# Design Notes: A Three-Helix Minibinder on a Bacterial Glycosyltransferase

The target was a PssD/Cps14F family polysaccharide biosynthesis glycosyltransferase from Gammaproteobacteria, and the chain used may be only one domain of it. Every structure and every outcome below was computed, and nothing here was measured.

Target sequence: MTFLSNKSVLFCYGKGGHSAQMKRLAPNIISNIERFNIITLSDEKLAPEWSKLHVCTNEFRSKHSNLNVFSTLGFIRILKDVISLYKKNNIKACISTGPGLAIPAAIITKIYGGKVIHIETWSRFHSKSFTGRILYYIADVFYVQNKSLLKLYPNATYSGLL

Starting design, 64 residues: DEERARRSFSGLSPARREMDMEIYRILMAAYDAPDDDDSVGKINPKTGGKALHLLYFLLFYVFS

Predicted structure:
Amino acid sequence: MTFLSNKSVLFCYGKGGHSAQMKRLAPNIISNIERFNIITLSDEKLAPEWSKLHVCTNEFRSKHSNLNVFSTLGFIRILKDVISLYKKNNIKACISTGPGLAIPAAIITKIYGGKVIHIETWSRFHSKSFTGRILYYIADVFYVQNKSLLKLYPNATYSGLL
Amino acid sequence: DEERARRSFSGLSPARREMDMEIYRILMAAYDAPDDDDSVGKINPKTGGKALHLLYFLLFYVFS
Repeated sequence: MTFLSNKSVLFCYGKGGHSAQMKRLAPNIISNIERFNIITLSDEKLAPEWSKLHVCTNEFRSKHSNLNVFSTLGFIRILKDVISLYKKNNIKACISTGPGLAIPAAIITKIYGGKVIHIETWSRFHSKSFTGRILYYIADVFYVQNKSLLKLYPNATYSGLL
Repeated sequence: DEERARRSFSGLSPARREMDMEIYRILMAAYDAPDDDDSVGKINPKTGGKALHLLYFLLFYVFS
């Protein structure tokens, strides 16, 4: 029986409100999963104190068009970062609060057979975020922080506010 | 163990508590699931089909 676990969980979140939401979510969960190594992926440089391995990557955005279009270089960079993490670590699940960098993280997680858990941002009440539209398609569990979103995401679960 | 985790979430709102418990169960089921000693870096073809189609679509969209 192995003393140290080689299994990991990936926490994926962007700067600002996404990071604040993750930091309100993660500590309670992490205190109950001491067996896992905790990996973080974010465009925020400063690693949380509860992270064993932090990867700082780019955020999605367009260089030449409206702000709603994926940046080709940003998307490819995030894909490479996530693939590298999976090749080096036995990651079993990805938990994300968005924003767009969660999309390549979730895709690669499912390709490697992991579970995807996504929490839609609390700032949405009557519309879907772009990240939410995509993650609803592939997440194993999808949470919303406002009950009004259950009409738009009928298979989601209300989580309360983070 | 599950009951200890539930007690640790007791200070949260009911919805948040149930979310944290569901996440805990998913993670512990994934931890307990058997895999090969060399499973690191292996692609899972049975669970990745929808994700591959989405990846293909997004790459096509970006190149269009």

The starting design placed three helices and a long loop on the target. In helix 1, the binder's Ser8 hydrogen-bonded to target Asn32, with Phe9 beside Asn28. Helix 2 laid Ile23, Ile26 and Leu27 over a greasy strip of the target that included Ile29, Ile33, Phe36 and Ile117, while Arg16 and Glu22 made polar contacts with Arg24 and Tyr143. In the loop, the binder's Asp35 formed a salt bridge with target Lys92, and Asn44 paired backbone to backbone with Ile111. Helix 3 set Leu54, Leu55, Leu58 and Leu59 against target residues such as Phe75, Ile107 and Ile138. Each new design was compared with the current lead, which at first was this one.

## 1. Asp32Glu

This design made one swap, Asp32Glu, near the end of helix 2, and its predicted binding was about level with the current lead, which stayed in place. Asp32 had only brushed target Arg35, and Glu32 only brushed Lys7. Elsewhere, the binder's Leu54 lost its contact with Tyr137. The swap kept the negative charge at a spot with little contact, which probably explains the small effect.

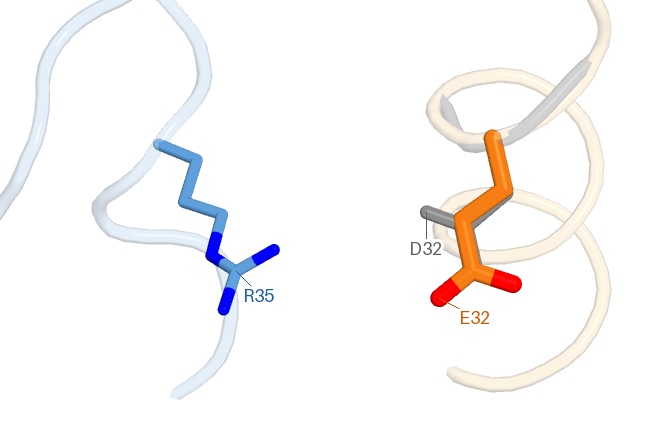
Close-up of Asp32Glu near target Arg35, with the old side chain in gray, the new one in orange and the target in blue. These views use one predicted model apiece and draw its polar contacts as dashes; the text counts only contacts that most of the models share.

## 2. Met19Lys + Leu58Met

Met19Lys in helix 2 and Leu58Met in helix 3 were tried together, and the predicted effect was close to neutral, so the lead did not change. Lys19 kept Met19's contacts with target Tyr143 and Ser159 and added Leu25. Met58 stayed on Phe75 and also reached Ile103 and Phe130. Against that, the binder's Lys50 lost its hydrogen bond to the backbone of Tyr137. Lysine's long carbon chain may be why it could stand in for methionine here.

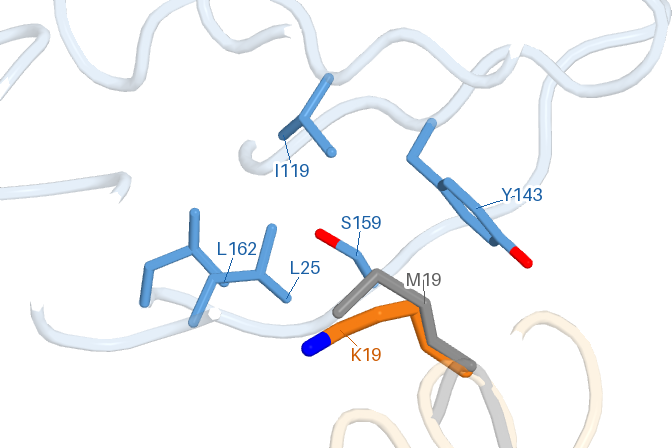
Close-up of Met19Lys, with target residues Leu25, Tyr143 and Ser159 among those drawn.

## 3. Leu52Phe

The swap Leu52Phe, in helix 3, left the modelled interaction about as strong as before, and the current lead was kept. Leu52 had rested on target Ile111, and Phe52 did the same. The binder's Phe9 gained contact with Asn32, and the Arg16 side chain gained a hydrogen bond to the backbone of Leu25. One hydrophobic side chain replaced another on a hydrophobic neighbor, which fits the flat result.

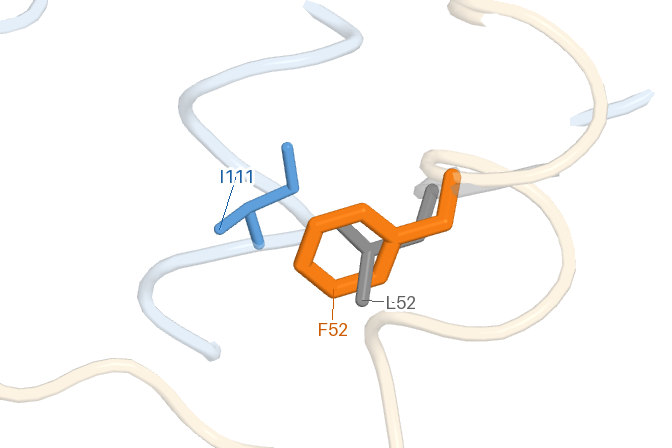
Close-up of Leu52Phe beside target Ile111.

## 4. Ile23Phe + Gly41Trp

Ile23Phe in helix 2 and Gly41Trp in the loop made a poorer predicted binder than the current lead, so neither was carried forward. Ile23 had sat among target Ile29, Ile117 and Tyr143. Phe23 kept all three and added Leu25 and Ile95, while Trp41 found no lasting contact. Lys50 and Leu54 of the binder both lost hold of Tyr137. The larger phenylalanine may have fitted less comfortably, but the contacts at position 23 do not show it, and the two swaps were not separated.

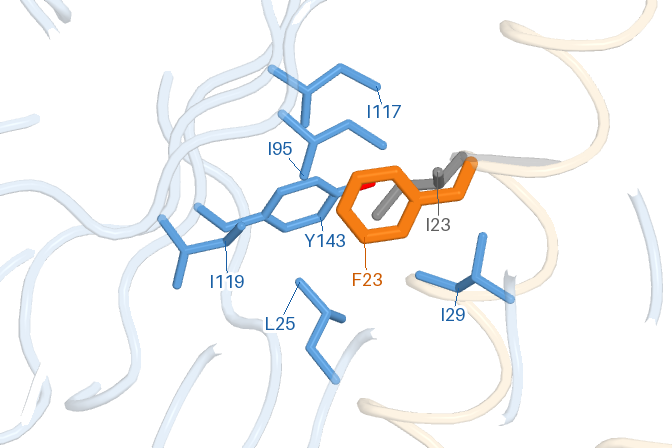
Close-up of Ile23Phe, with target residues Leu25, Ile29, Ile95, Ile117 and Tyr143 among those drawn.

## 5. Arg16Gln + Leu59Arg

With Arg16Gln in helix 2 and Leu59Arg in helix 3, predicted binding was much the same, and the lead stood. The Arg16 side chain had hydrogen-bonded to the backbone of target Arg24 and touched Leu25 and Leu162. Gln16 bonded to the backbone of Leu161 instead, and the backbone pairing with Ser159 survived. Arg59 gave up Leu59's contact with Phe75. Glutamine is also polar, so it could plausibly replace one hydrogen bond with another.

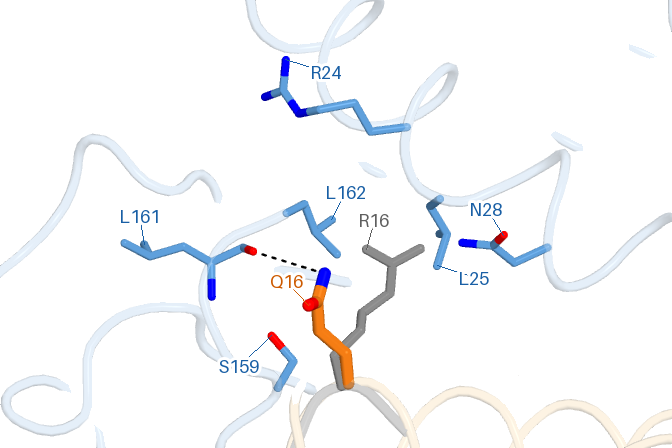
Close-up of Arg16Gln, with target residues Arg24, Leu25, Ser159, Leu161 and Leu162 among those drawn.

## 6. Gly48Ser

Gly48Ser, a single swap in helix 3, was predicted to strengthen binding, and this design became the current lead. Gly48 had made only slight contact with target Lys110 and Ile111. Ser48 settled against Ile111, and its neighbor Thr47 gained contact with Gly113. Glycine has no side chain to offer, so even a small one probably helped to fill this spot.

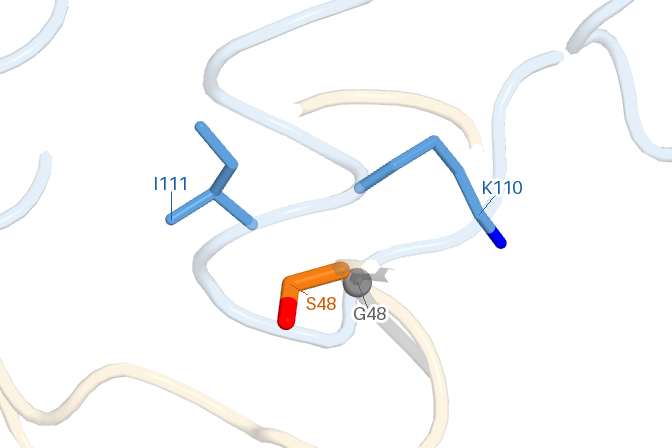
Close-up of Gly48Ser beside target residues Lys110 and Ile111.

## 7. Arg4Tyr + Tyr24Gln

Arg4Tyr in helix 1 and Tyr24Gln in helix 2 brought no clear change in predicted binding, and the Ser48 design remained the lead. Arg4 had grazed target Asn32, and Tyr4 held nothing steadily. Gln24 kept Tyr24's contact with Asn32 and added a hydrogen bond to its backbone. Meanwhile the binder's Ala5, Ser8 and Phe9 lost their contacts with Asn32 and Asn28. The new polar contact may have offset those losses.

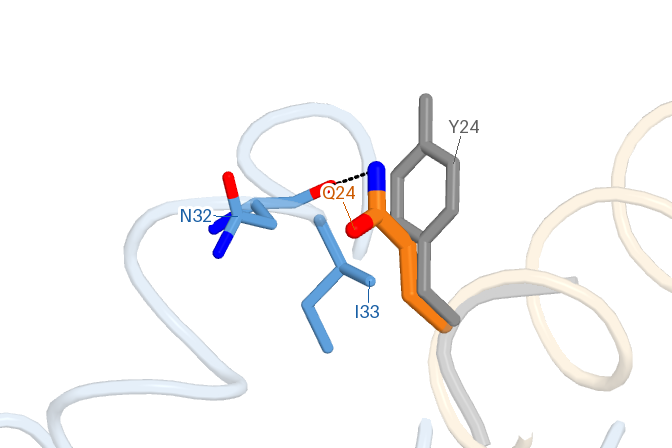
Close-up of Tyr24Gln beside target residues Asn32 and Ile33.

## 8. Ala15Pro

Ala15Pro, near the start of helix 2, made a design whose modelled interaction was neither clearly stronger nor clearly weaker, so the lead stayed as it was. Ala15 had touched target Tyr158 and Ser159. Pro15 kept both and reached Gly160 as well. Both side chains are small and nonpolar, which may be why so little changed.

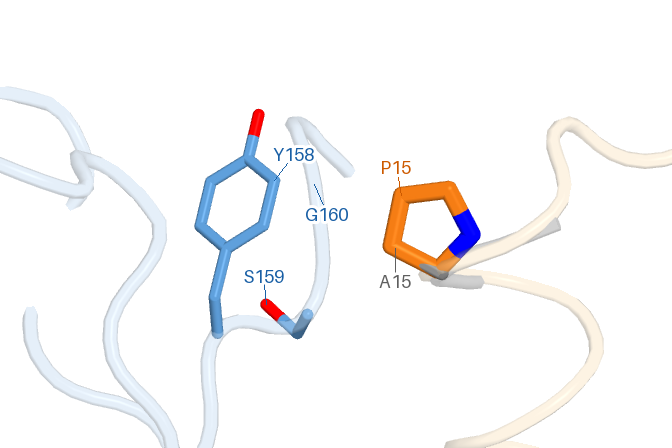
Close-up of Ala15Pro beside target residues Tyr158, Ser159 and Gly160.

## 9. Ala15Pro + Ala30Met + Tyr56His

This design combined Ala15Pro and Ala30Met in helix 2 with Tyr56His in helix 3. It was a better predicted binder and became the current lead, carrying all three swaps forward. Pro15 again touched Tyr158, Ser159 and Gly160. Ala30 had only grazed target Lys7 and Lys92, whereas Met30 lay against Lys92 and Lys115, and its backbone hydrogen-bonded to Lys7. Position 56 touched nothing before or after. Since Ala15Pro alone had been neutral, Met30's longer side chain is a likely contributor, though it was never tested without Tyr56His.

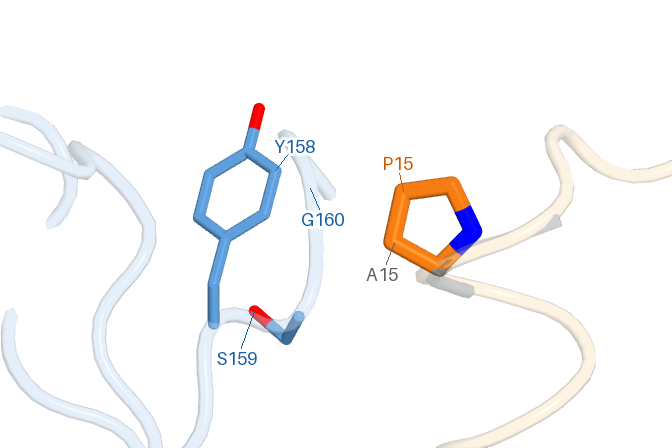
Close-up of Ala15Pro, as part of the triple swap, beside target residues Tyr158, Ser159 and Gly160.

## 10. Leu27Val + Ala51Leu

Leu27Val in helix 2 and Ala51Leu in helix 3 were together predicted to weaken binding by a large margin, and the lead was kept. Leu27 had sat against target Val9, Ile33 and Phe36, and the shorter Val27 lost Val9. Leu51 traded Ala51's contact with Ile107 for Lys110 and Ile111. Nearby, the binder's Asn44 and Thr47 let go of Gly113, and Ser48 let go of Ile111. The bulkier Leu51 may have disturbed these neighbors, but the pair was not separated.

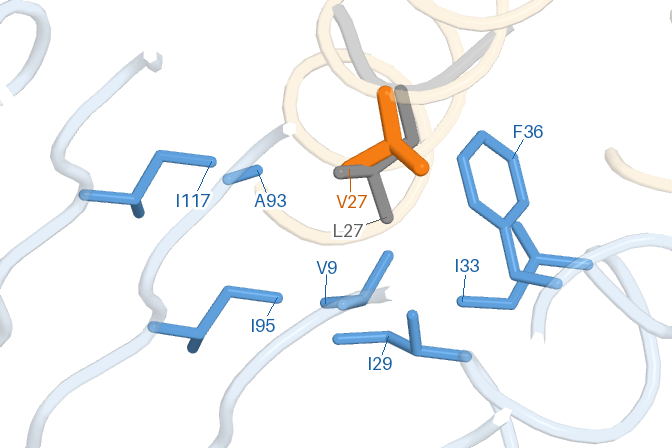
Close-up of Leu27Val, with target residues Val9, Ile33 and Phe36 among those drawn.

## 11. Ala33Asp + Ser39Asp + Leu58Val

Ala33Asp and Ser39Asp in the loop, joined by Leu58Val in helix 3, had a negative predicted effect, and the lead held. Position 33 kept its backbone hydrogen bond to target Lys7, and Val58 still touched Phe75. Asp39 lost a faint contact with Asn90. The larger change was at the binder's Asp35, which lost both its hydrogen bond to Asn90 and its salt bridge with Lys92, the latter passing to Asp36. Two added negative charges may have unsettled the loop, though no single swap can be blamed.

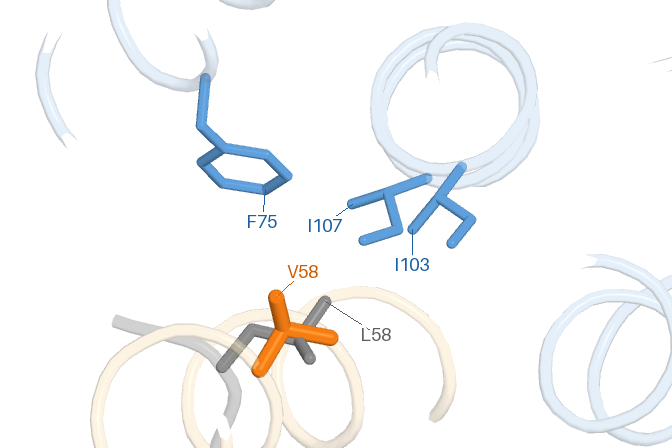
Close-up of Leu58Val beside target residues Phe75, Ile103 and Ile107.

## 12. Arg16His + Ile23Gly + Lys42Met

Arg16His and Ile23Gly in helix 2, with Lys42Met in the loop, gave much weaker predicted binding, and the lead was unchanged. The model did not settle on a reliable placement, so there are no new contacts to read. In the lead, Arg16 bonded to the backbone of target Arg24, Ile23 sat among Ile29, Ile117 and Tyr143, and Lys42 only grazed Tyr112. Glycine removes all of isoleucine's greasy surface, a plausible part of the loss.

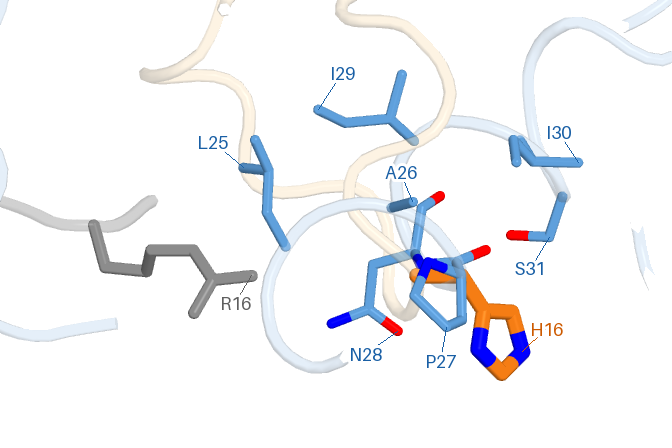
Close-up of Arg16His, the variant laid onto the earlier design's pose, with target residues Leu25, Asn28 and Ile29 among those drawn.

## 13. Ala5Glu + Leu27Glu

Ala5Glu in helix 1 and Leu27Glu in helix 2 made a far poorer predicted binder, so the lead stayed. Here too the model gave no placement worth trusting. Ala5 had touched target Asn32, and Leu27 had nestled among Val9, Ile33 and Phe36. A negative charge is a poor match for that greasy group, which probably counted against Glu27, although Glu5 changed at the same time.

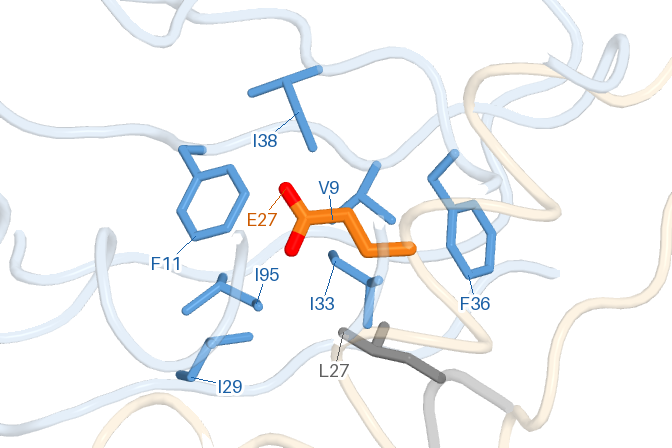
Close-up of Leu27Glu, the variant laid onto the earlier design's pose, with target residues Val9, Ile33 and Phe36 among those drawn.

## 14. Glu22Gln + Leu52Phe

Glu22Gln in helix 2 and Leu52Phe in helix 3 left predicted binding roughly where it was, and the lead was retained. Gln22 kept Glu22's hydrogen bond to target Tyr143, and Phe52 stayed on Ile111. The binder's Ile43 lost contact with Tyr112. Glutamine is close to glutamate in size and still polar, so the charge itself seems to have mattered little here.

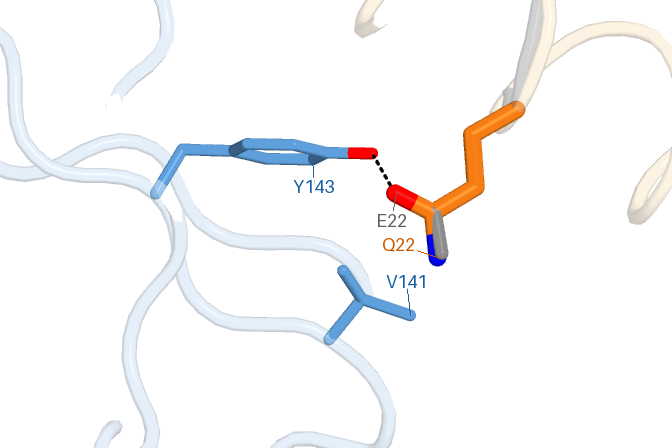
Close-up of Glu22Gln beside target residues Val141 and Tyr143.

## 15. Ile23Gly + Leu58Val

Ile23Gly in helix 2 and Leu58Val in helix 3 made the modelled interaction much weaker, and the lead was kept. Gly23 lost the contacts with target Ile29 and Ile117 and held Tyr143 only through a backbone hydrogen bond. Val58 still touched Phe75. Helix 1 also came away, as the binder's Ala5, Ser8 and Phe9 lost Asn32 and Asn28. The missing hydrophobic side chain at position 23 is the likelier cause, but the pairing leaves some doubt.

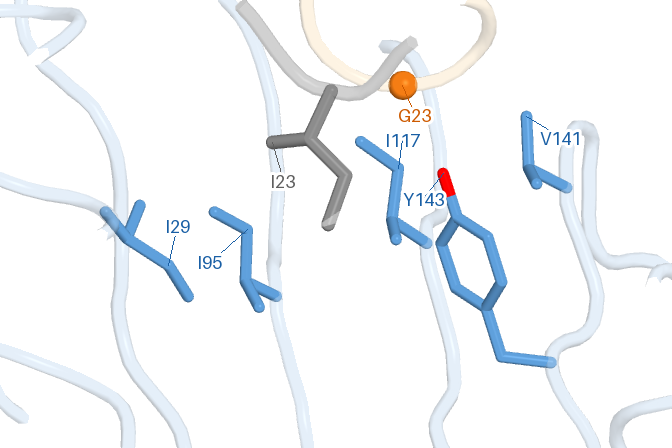
Close-up of Ile23Gly, with target residues Ile29, Ile117 and Tyr143 among those drawn.

## 16. Asn44Gln

Asn44Gln, a lone swap in the loop, was predicted to weaken binding, and the lead remained. Asn44 had paired backbone to backbone with target Ile111 and touched Gly113, and Gln44 held neither. The binder's Val40 also lost Asn89 and Asn90, and Gly41 lost its backbone pairing with Tyr86. Glutamine is chemically similar but longer, so the extra length may not have suited this tight stretch.

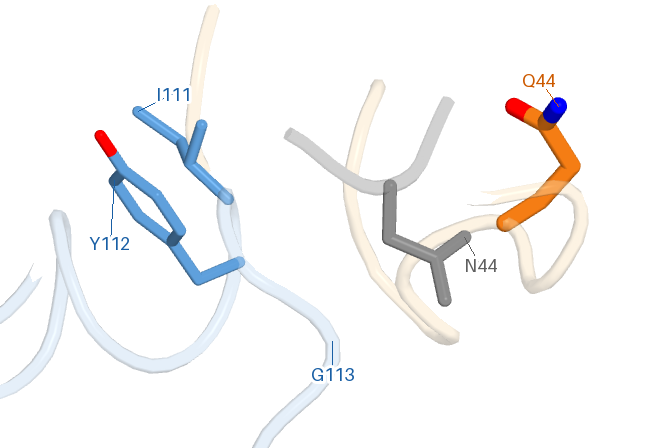
Close-up of Asn44Gln beside target residues Ile111, Tyr112 and Gly113.

## 17. Ala5Val + Asp20Asn

Ala5Val in helix 1 and Asp20Asn in helix 2 had a positive predicted effect, and this design became the current lead with both swaps. Val5 kept Ala5's contact with target Asn32. Asp20 had only skimmed Leu25, Asn28 and Ile29, while Asn20 rested on Ile29. The binder's Tyr24 and Met28 gained Ile33, and Met28 also gained Phe36. Removing a charge beside hydrophobic Ile29 may have helped, but the two swaps were not tested apart.

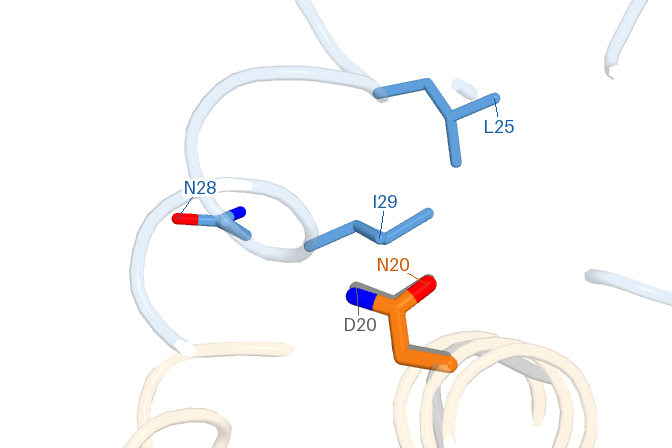
Close-up of Asp20Asn beside target residues Leu25, Asn28 and Ile29.

## 18. Asp32Glu + His53Tyr + Tyr61His

Asp32Glu in helix 2, with His53Tyr and Tyr61His in helix 3, made no real difference to predicted binding, and the lead stood. Glu32 grazed target Lys7 just as Asp32 had, Tyr53 grazed Tyr137 just as His53 had, and position 61 touched nothing either way. The binder's Met28 lost Ile33 and Phe36, with no visible cost. All three positions lie at the margin of the interface, which probably explains the result.

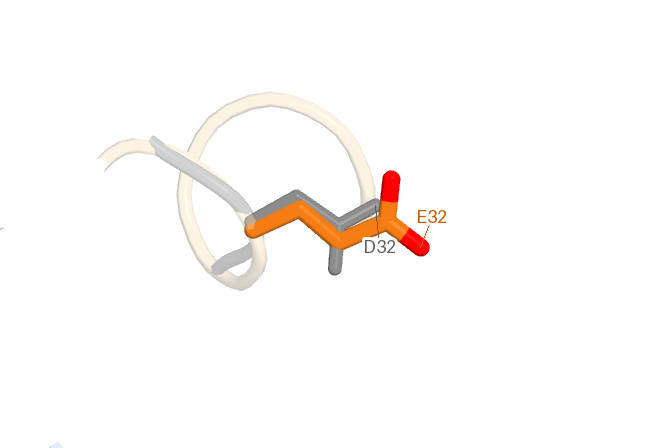
Close-up of Asp32Glu, as part of the triple swap, with no target residue close enough to be drawn.

## The overall best design

The best design was the one that brought in Ala5Val + Asp20Asn. It also carried Gly48Ser, Ala15Pro, Ala30Met and Tyr56His, and it was a far better predicted binder than the starting design.

Final design: DEERVRRSFSGLSPPRREMNMEIYRILMAMYDAPDDDDSVGKINPKTSGKALHLLHFLLFYVFS

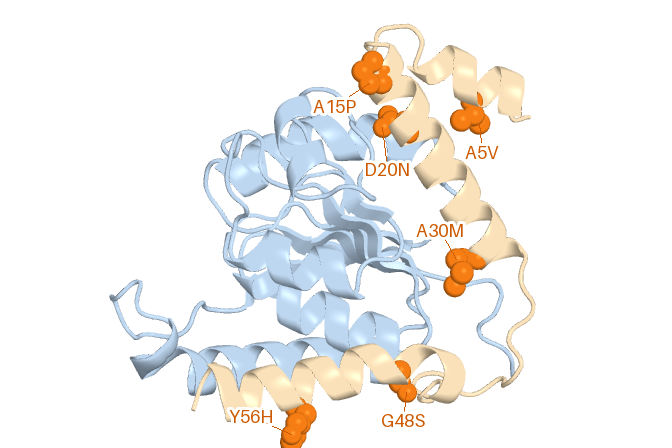
The whole final complex, with the target in pale blue, the binder in pale orange and the side chains that differ from the start as orange spheres.

## What this target wants from a binder

The predictions favor a greasy center on helix 2. Binder position 23 wants isoleucine, facing target Ile29, Ile117 and Tyr143, and position 27 wants leucine, facing Val9, Ile33 and Phe36. Every departure tried at either position came out weaker, though always with companion swaps. Glycine at 23 and a charge at 27 are the ones to avoid first.

Helix 3 wants hydrophobic side chains toward Phe75 and Ile111. Phenylalanine served as well as leucine at position 52, and methionine was tolerated at 58 alongside another swap. Serine at 48 is among the clearest gains, since it was tested alone. In the loop, asparagine at 44 is worth keeping, as glutamine alone weakened the prediction. Asp35 was never changed, but its salt bridge with target Lys92 is a reason to leave it in place and to be wary of crowding the loop with more acids.

Around the rim, the needs are looser. Polar side chains that can hydrogen-bond were enough at 22 and 24, and position 16 accepted glutamine, at least in the combinations tried. Methionine at 30, valine at 5 and asparagine at 20 came with gains, but their separate shares are unknown. Position 32 accepted either acid. The broad lesson is to protect the hydrophobic center and the fitted loop first, and then look for gains where a small or poorly matched side chain leaves contact unused.